The target is a nitroreductase family deazaflavin-dependent oxidoreductase from a Chloroflexota bacterium.

Target sequence: MTPPRPVLRVLWSLHRVLRRATGGHIGTRRAHGDRLGTLFLHTVGRKSGQPRANGLFYLVDGSDLVVVASNAGAETEPAWWLNLRDRPEAEVEIGGERQPVRARAANAGEAARLWPRLDAGNPEFIAYRAKARRPITVVILERRRPLPVDI

Starting binder, a nanobody, with both chains numbered sequentially as shown: QVQLQESGGGLVQAGGSLRLSCAASGRISSDSVFGWFRQAPGKEREFVAAIRWSSGRTKYVDSVKGRFTISRDNSKNTVYLEMNSLKPEDTAVYYCGATGYETEYWQHEEMYHYWGQGTQVTVSS

Modelled complex:
Amino acid sequence: MTPPRPVLRVLWSLHRVLRRATGGHIGTRRAHGDRLGTLFLHTVGRKSGQPRANGLFYLVDGSDLVVVASNAGAETEPAWWLNLRDRPEAEVEIGGERQPVRARAANAGEAARLWPRLDAGNPEFIAYRAKARRPITVVILERRRPLPVDI
Amino acid sequence: QVQLQESGGGLVQAGGSLRLSCAASGRISSDSVFGWFRQAPGKEREFVAAIRWSSGRTKYVDSVKGRFTISRDNSKNTVYLEMNSLKPEDTAVYYCGATGYETEYWQHEEMYHYWGQGTQVTVSS
């Protein structure tokens, strides 16, 4: 005997909620040390003007979040990085919590310091850099509070 | 919300074929990637194949290239995994996943927001 569809949906939904709470792998993994987390990066499309969202791995470096514009080693830069060069104010979403950031490219010193950590967290970054015929940008997402408007 | 349901698993002799289906309900972003992962007893879930919904572009793990084909049917909101020349090492629970958003990290289960319940595939020698 098959349970009614509403009962199956409720049981299935509860199962998924419990798995998220206990497993922690569905787009909500937090960074810890050199272990990469996952975030959603919300940008504005430079061509369309429309909201865009991308799932990315990240590290924490002090108060900053660090992501990689790898495009999986493709020759072209990922659209989200092009959007950020056009409009660097953006938001990240970690565990359902949105917060404002401002994006910039890491300088040479920062990149040299961060690559070993990024590679330790995801060794595929090494292969991506070897495959790409361009420098892969390490992107710093500076966590921001809204600036005071009254001066 | 997207809901995913796998079907088509079963017991098959080595060298045989199976076709897995993953029916999606709810709104699916055209930017979503759909993937098949599998988990053998005592092992971590591993990537098998993925397809981007909008473009139909695919990726495969090397061990299944030439034997497995992932495809989609827009009219049925369904993703398929055609598995041919099956081997005992293909024995696993197969999971369908969907990212629900754009990502470049198709082979990483951490990027998949929605998951089905899994379907057992057993390949006897």
């Amino acid at each position: 005997m098959t349970p009614p569809r509403p009962v199956l949906r409720v049981l299935w939904s509860l199962h998924r909620v419990l798995r998220r709470a206990t497993g922690g792998h569905i787009g909500t993994r937090r960074a810890h040390g050199d272990r990469l987390g996952t975030l959603f990066l919300h940008t504005v499309g430079r061509k369309s003007g429309q909201p865009r969202a991308n799932g990315l791995f990240y590290l924490v470096d002090g108060s900053d979040l660090v992501v990689v514009a790898s495009n999986a080693g493709a020759e072209t830069e990922p659209a989200w990085w092009l959007n950020l060069r056009d409009r660097p104010e953006a938001e990240v979403e970690i565990g359902g919590e949105r917060q404002p950031v401002r994006a910039r490219a890491a300088n040479a010193g920062e990149a040299a310091r961060l690559w070993p950590r990024l590679d330790a967290g995801n060794p595929e970054f090494i292969a991506y850099r070897a495959k790409a015929r361009r420098p892969i940008t390490v992107v710093i997402l500076e966590r921001r509070r809204p600036l005071p408007v009254d001066i | 919300q997207v809901q995913l349901q796998e079907s088509g698993g079963g017991l098959v002799q080595a060298g045989g074929s199976l076709r897995l289906s993953c029916a999606a309900s709810g709104r699916i972003s055209s930017d979503s990637v759909f993937g098949w992962f599998r988990q053998a007893p005592g092992k971590e879930r591993e990537f098998v194949a993925a397809i981007r919904w909008s473009s139909g572009r695919t990726k495969y793990v090397d061990s299944v290239k030439g034997r497995f084909t992932i495809s989609r049917d827009n009219s049925k909101n369904t993703v398929y995994l055609e598995m041919n020349s099956l081997k005992p090492e293909d024995t696993a629970v197969y999971y369908c996943g969907a990212t629900g958003y754009e990502t470049e990290y198709w082979q990483h289960e951490e990027m998949y927001h929605y998951w089905g319940q899994g379907t057992q595939v057993t390949v006897s020698s």

Every structure and every binding effect described here comes from computation; none has been measured in a laboratory.

The first mutant is p.Trp53Leu + p.Glu102Asp + p.His113Gln, with one substitution in CDR2 and two in CDR3. Predicted binding is essentially unchanged, so the starting design remains the best design so far. Binder Trp53 has no lasting contact with the target, and neither does Leu53. Glu102 begins with a hydrogen bond between its own backbone and that of target Gly55. Asp102 keeps this bond, and its side chain adds a hydrogen bond and close contact with target Asn54. Residue 113 rests against target Ile26 both before and after. The extra polar contact at Asn54 brings no predicted gain, and because three substitutions arrive together, small effects could be cancelling one another.

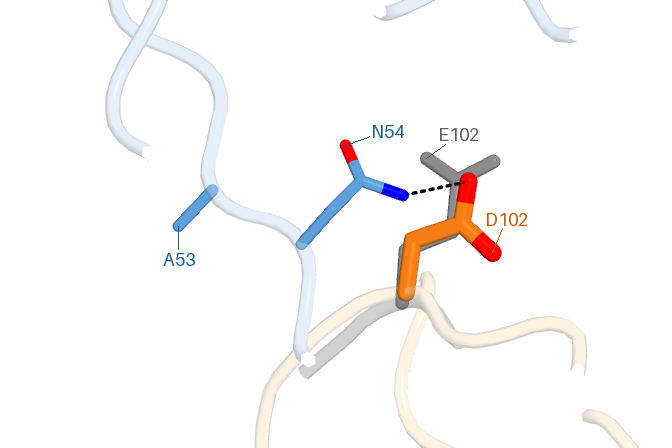
Close-up of p.Glu102Asp near target Ala53 and Asn54, with the old side chain in gray, the new one in orange and the target's residues in blue. Here and below, any dashes link polar atoms that lie close in one sampled model; the text goes by what most predictions agree on, which may be fewer bonds.

The next mutant carries a single CDR3 substitution, p.Glu102Asn. It is predicted to be tolerated, with no real change in binding, and it is not carried forward. The side chain loses its negative charge, yet the backbone hydrogen bond to target Gly55 is present before and after. A likely reading is that this residue contributes mainly through its backbone here, which a change from Glu to Asn can leave intact.

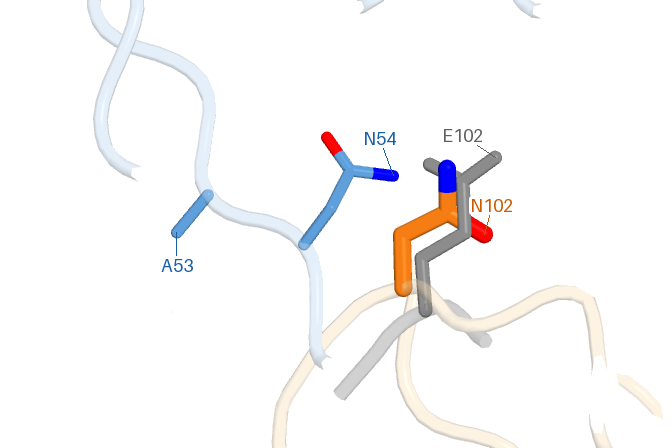
Close-up of p.Glu102Asn, with target Ala53 and Asn54 drawn.

Now consider p.Asp31Tyr + p.Tyr101Asn + p.Tyr114Ile, which combines a CDR1 substitution with two in CDR3. This mutant is predicted to bind far worse, and the best design so far stays as it was. In that design, binder Tyr101 lies against target Phe40 and Gly55, while Asp31 and Tyr114 make no lasting contact. The model no longer places the mutant reliably, so its new contacts cannot be read. Replacing aromatic Tyr101 with small, polar Asn probably costs contact with Phe40, but the combination does not show how much of the damage belongs to that substitution.

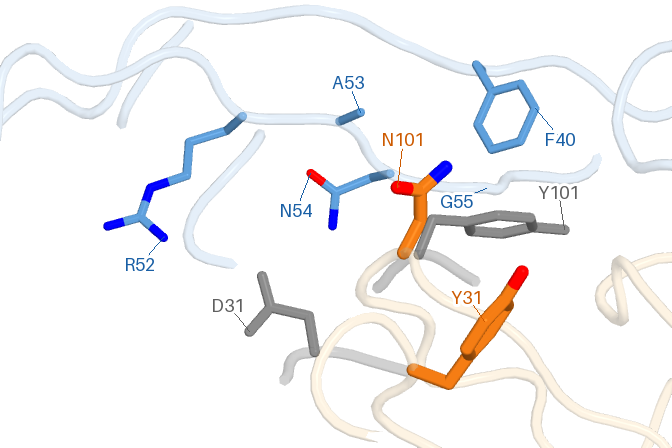
Close-up of p.Tyr101Asn and p.Asp31Tyr, with target Phe40, Arg52, Ala53, Asn54 and Gly55 drawn.

The following mutant is p.Glu110Ser, a single substitution in CDR3. It is predicted to impair binding, and the best design so far is kept. Glu110 forms a salt bridge with target Arg29, touches target Phe57, and shares a backbone-to-backbone hydrogen bond with target Gly27. Ser110 is left with only light contact around Gly27, Arg29, Thr38 and Phe57, and the whole binder shifts in the model. Ser is short and uncharged, so the loss of the attraction to Arg29 is a plausible contributor.

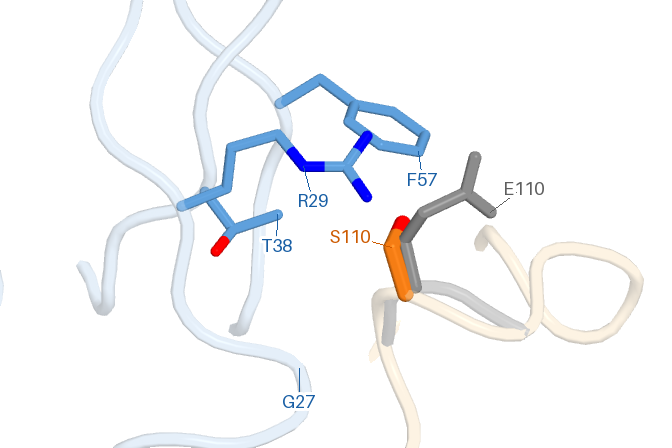
Close-up of p.Glu110Ser, with the old binder laid onto the new pose and target Gly27, Arg29, Thr38 and Phe57 drawn.

Next comes p.Glu109Asn + p.His113Tyr + p.Tyr114Trp, all in CDR3. Predicted binding is about the same, and none of the three substitutions is retained. Residues 109 and 114 have no lasting target contact in either version. At position 113, His rests against target Ile26, whereas Tyr touches it only lightly. The larger aromatic ring therefore gains no extra contact, and the set as a whole appears neutral.

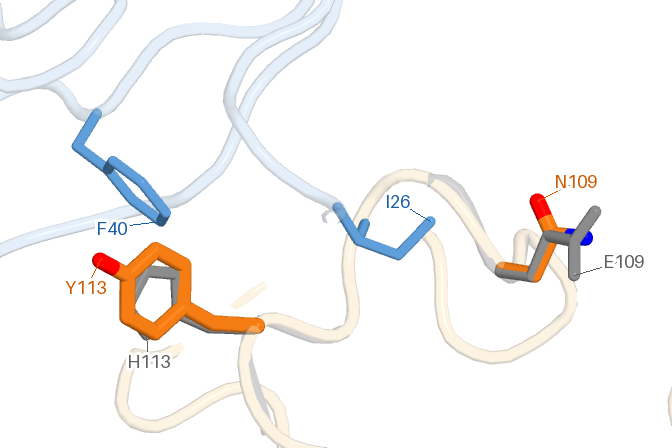
Close-up of p.His113Tyr and p.Glu109Asn, with the old binder laid onto the new pose and target Ile26 and Phe40 drawn.

Another CDR3 mutant is p.Glu104Asp + p.Tyr105Phe + p.Tyr112Arg. The combination is predicted to be severely damaging, so the best design so far does not change. Before substitution, Glu104 hydrogen-bonds through its side chain to target Ser70 and to the backbone of target Asn71. Tyr105 lies against target Leu56, Phe57 and Phe125 and hydrogen-bonds to Ser70. Tyr112 has only slight contact with target Ile26. The mutant has no reliable modelled placement. Asp is shorter than Glu, and Phe lacks the hydroxyl of Tyr, so polar contacts around Ser70 may suffer, but no single substitution can be blamed.

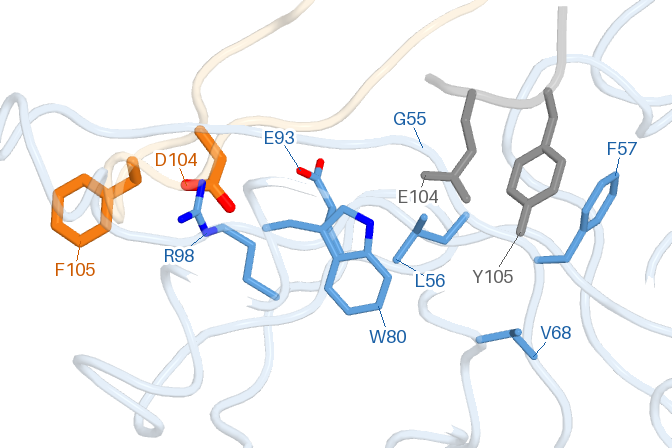
Close-up of p.Tyr105Phe and p.Glu104Asp, with the variant laid onto the earlier design's pose and target Gly55, Leu56, Phe57, Val68, Trp80, Glu93 and Arg98 drawn.

The mutant p.Tyr105Met tests position 105 by itself. Predicted binding is far weaker, and Tyr105 stays. Met105 still touches target Phe57 and Phe125, but the contact with target Leu56 and the hydrogen bond to Ser70 are gone. Met is hydrophobic but has neither an aromatic ring nor a hydroxyl. Losing both together is a reasonable explanation, although this substitution cannot say which matters more.

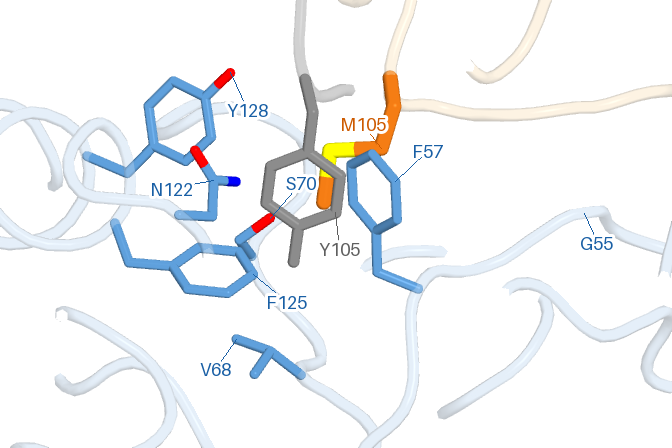
Close-up of p.Tyr105Met, with target Gly55, Phe57, Val68, Ser70, Asn122, Phe125 and Tyr128 drawn.

Three CDR3 positions change at once in p.Tyr101Trp + p.Tyr105Gln + p.Glu110Lys. This mutant is predicted to bind far worse, and it is set aside. The residues replaced are those touching target Phe40 and Gly55 (Tyr101), the Leu56, Phe57 and Phe125 cluster (Tyr105), and Arg29 (Glu110). The model gives no dependable placement for their replacements. Lys would bring a positive charge towards positively charged Arg29, and Gln removes an aromatic ring from a hydrophobic area. Either could hurt, and the individual contributions remain unknown.

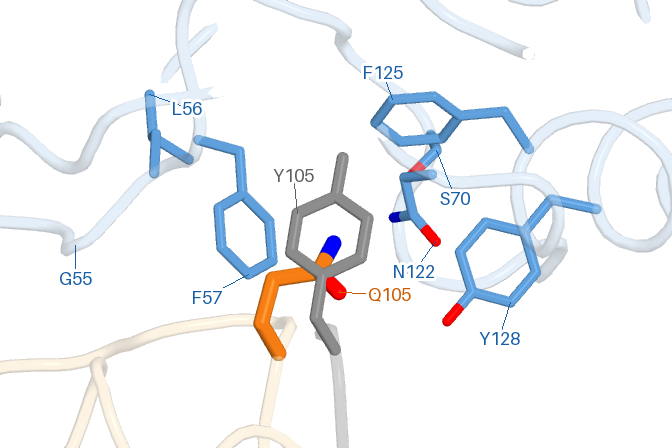
Close-up of p.Tyr105Gln, with target Gly55, Leu56, Phe57, Ser70, Asn122, Phe125 and Tyr128 drawn.

The mutant p.Thr103Gln alters one residue near the middle of CDR3. It is predicted to impair binding greatly, leaving the best design so far in place. The Thr103 side chain hydrogen-bonds to the backbone of target Gly55; Gln103 only grazes that residue. The binder also shifts, and losses spread to its neighbours: Glu104 gives up its hydrogen bonds to target Ser70 and Asn71, and Glu110 its salt bridge with target Arg29. Gln is polar like Thr but considerably longer, so lack of room beside Gly55 is a likely cause.

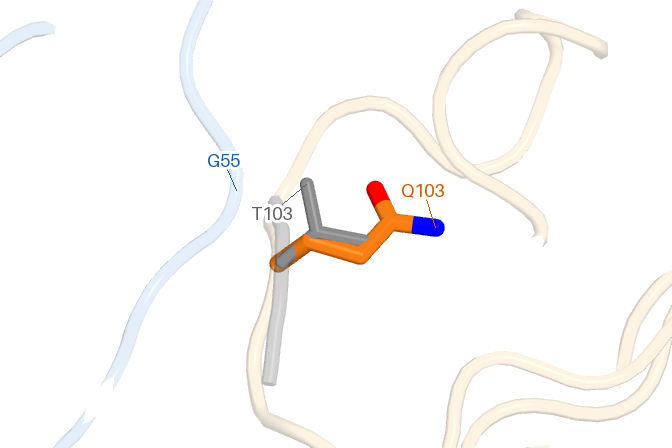
Close-up of p.Thr103Gln, with target Gly55 drawn.

The substitution p.His113Gln, near the end of CDR3, now appears alone. It is predicted to improve binding, and this mutant becomes the best design so far. The local contacts do not make the reason obvious: His113 rests against target Ile26, while Gln113 has only light contact with Gly24, His25 and Ile26. The binder shifts, Glu102 gains contact with target Asn54, and Tyr105 loses its hydrogen bond to target Ser70. The benefit may come from the altered placement rather than from residue 113 itself. The same substitution gave no net gain alongside p.Trp53Leu and p.Glu102Asp, so its effect seems to depend on context.

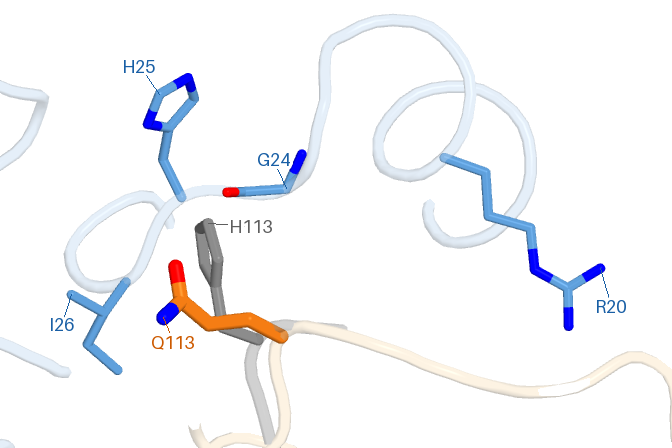
Close-up of p.His113Gln, with target Arg20, Gly24, His25 and Ile26 drawn.

Building on Gln113, the next mutant is p.Glu104Tyr + p.Tyr105Phe + p.Tyr112His, again in CDR3. Predicted binding is far weaker, and the Gln113 design is retained. There, Glu104 hydrogen-bonds to the backbone of target Asn71 and lies against that residue, Tyr105 covers target Leu56, Phe57 and Phe125, and Tyr112 lightly touches target Arg19. The mutant's placement is unreliable. Exchanging acidic Glu104 for a bulky aromatic residue is a plausible problem, but the three effects cannot be separated.

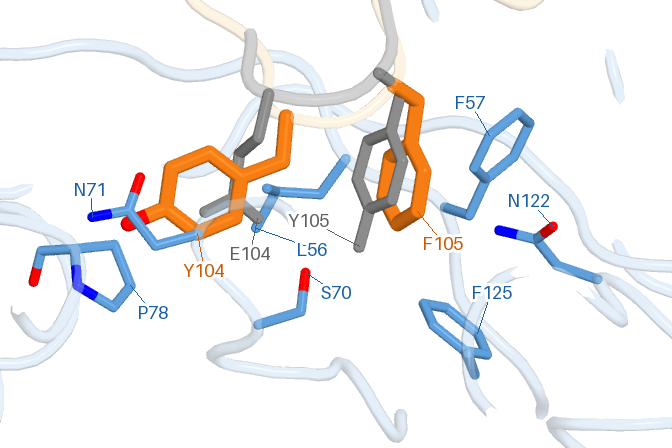
Close-up of p.Glu104Tyr and p.Tyr105Phe, with the variant laid onto the earlier design's pose and target Leu56, Phe57, Ser70, Asn71, Pro78, Asn122 and Phe125 drawn.

A single substitution, p.Tyr112Trp, then probes the edge of CDR3. It is predicted to bind worse, so Tyr112 remains. Its light contact moves from target Arg19 to target Gly24, and the binder shifts. Tyr101 exchanges contact with target Ile26 for Ala53, Glu102 loses Asn54, and Tyr105 regains its hydrogen bond to Ser70. These mixed changes do not clearly explain the result; the greater bulk of Trp may disturb the loop's placement.

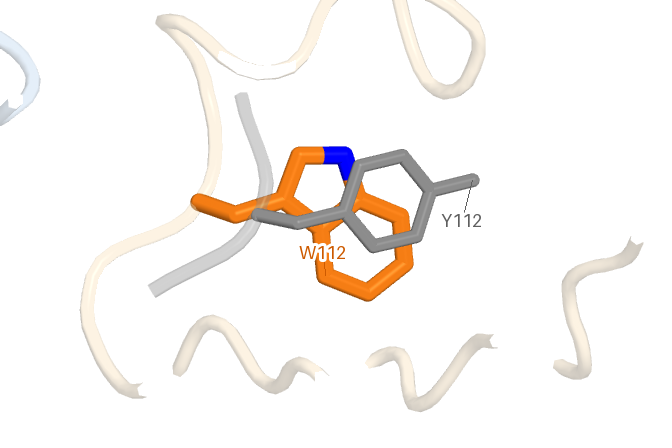
Close-up of p.Tyr112Trp, with no target residue close enough to be drawn.

The CDR3 mutant p.Glu110Gly + p.Tyr112Gly + p.Gln113Arg follows. It is predicted to be highly damaging, and the best design so far is unchanged. Glu110 has a salt bridge with target Arg29 and contact with Phe57, while Tyr112 and Gln113 make only light contacts. The mutant has no trustworthy modelled placement. Gly110 has no side chain with which to replace the lost charge, and Arg113 adds positive charge near target Arg19 and Arg20, but the combination hides their separate costs.

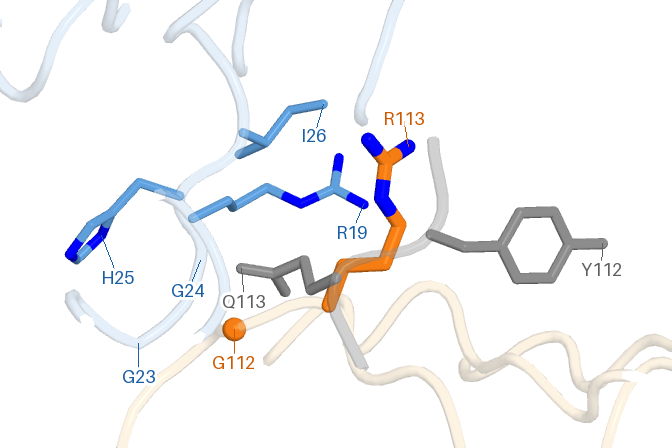
Close-up of p.Gln113Arg and p.Tyr112Gly, with the variant laid onto the earlier design's pose and target Arg19, Gly23, Gly24, His25 and Ile26 drawn.

Another CDR3 combination is p.Thr99Ser + p.Gly100Leu + p.Tyr114Ser. Predicted binding is stronger, and all three substitutions are carried forward with Gln113. Residues 99 and 114 have no lasting target contact before or after, but Leu100 lies against target Phe40, which Gly100 does not reach. The binder shifts: Tyr101 gains contact with target His42 and Ala53 while losing Ile26 and Gly55, Glu102 loses Asn54, and Tyr105 regains its hydrogen bond to Ser70. Hydrophobic contact between Leu100 and Phe40 may help, though the gain belongs to the set until its members are tested apart.

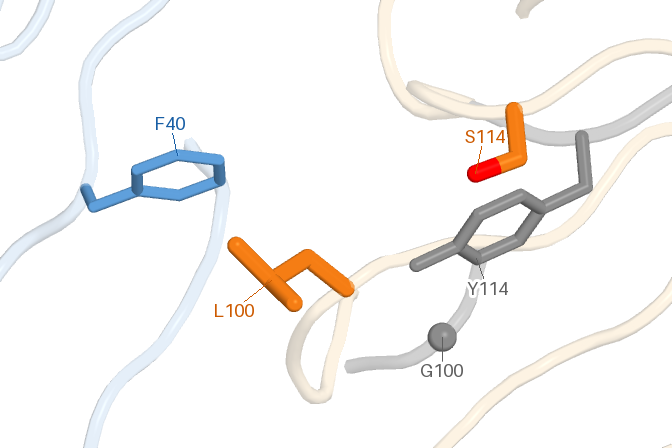
Close-up of p.Gly100Leu and p.Tyr114Ser, with target Phe40 drawn.

The next substitution, p.Arg52Tyr, lies in CDR2. It is predicted to be advantageous, and the mutant becomes the best design so far. Neither binder Arg52 nor Tyr52 has lasting contact with the target, so any benefit is probably indirect. Elsewhere, Tyr101 gains contact with target Asn54, Thr103 with Gly55, and Glu104 a hydrogen bond to the backbone of Ser70, while Tyr105 loses contact with Tyr128. The contacts do not reveal how residue 52 would cause these changes.

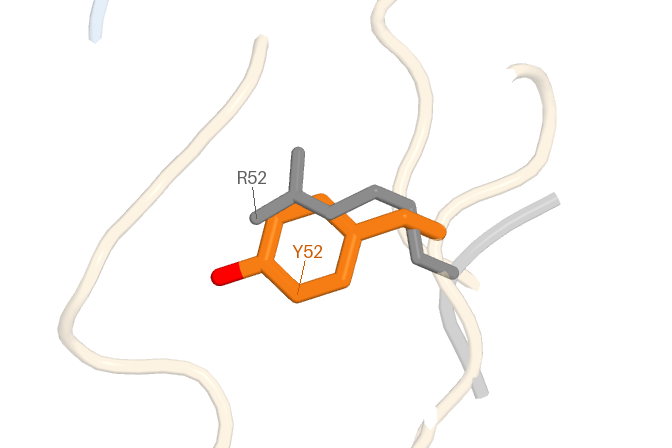
Close-up of p.Arg52Tyr, with no target residue close enough to be drawn.

This is the overall best design, carrying p.Arg52Tyr + p.Thr99Ser + p.Gly100Leu + p.His113Gln + p.Tyr114Ser. Its predicted binding is far stronger than that of the starting nanobody.

Final binder sequence: QVQLQESGGGLVQAGGSLRLSCAASGRISSDSVFGWFRQAPGKEREFVAAIYWSSGRTKYVDSVKGRFTISRDNSKNTVYLEMNSLKPEDTAVYYCGASLYETEYWQHEEMYQSWGQGTQVTVSS

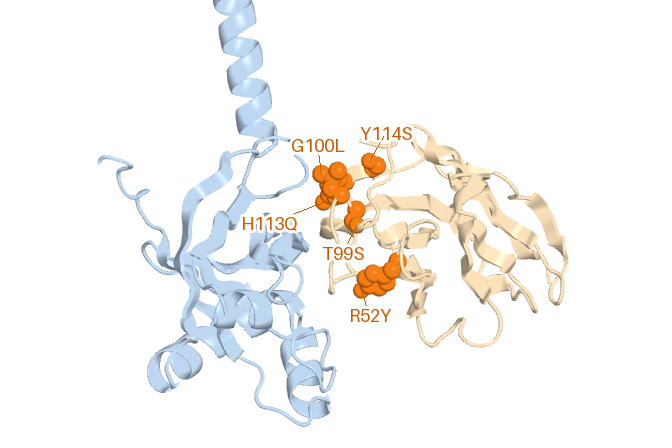
The whole final complex, with the target in pale blue, the binder in pale orange and the side chains that differ from the start as orange spheres.

For this target, the predictions favor a binder whose CDR3 combines aromatic, hydrophobic and acidic side chains. Position 105 has the clearest demand: keep Tyr, which meets target Leu56, Phe57 and Phe125 and can hydrogen-bond to Ser70. Met alone is predicted to be very costly, while Phe and Gln appear only in failing combinations. At position 103, keep compact, polar Thr beside target Gly55 and avoid the longer Gln.

Position 110 favors Glu. Ser alone weakens predicted binding, and Gly and Lys occur in combinations that fare far worse. The salt bridge with target Arg29 is not the whole story, since in the final model Glu110 is seen contacting Phe57 instead. Glu104 also merits keeping for its hydrogen bonds around target Ser70 and Asn71, although Asp and Tyr were never tested there alone. The same caution applies to Tyr101, which lies against target Phe40: both Asn and Trp come only in damaging sets.

Position 102 is more forgiving. Asn is tolerated alone and Asp within a neutral set, with the backbone link to target Gly55 kept in both. In the final model, Glu102 and Asp31 also form salt bridges with target Arg52, a reason to favor acidic residues there without calling them essential.

Around this core, Leu100 is a promising partner for target Phe40, within a set that improves predicted binding. Gln113 and Tyr52 are each favored when introduced alone into their respective backgrounds, for reasons the contacts leave unclear. Tyr112 is better kept than changed to Trp, despite its slight contact. Above all, the predictions advise against disturbing several of the core CDR3 positions at once.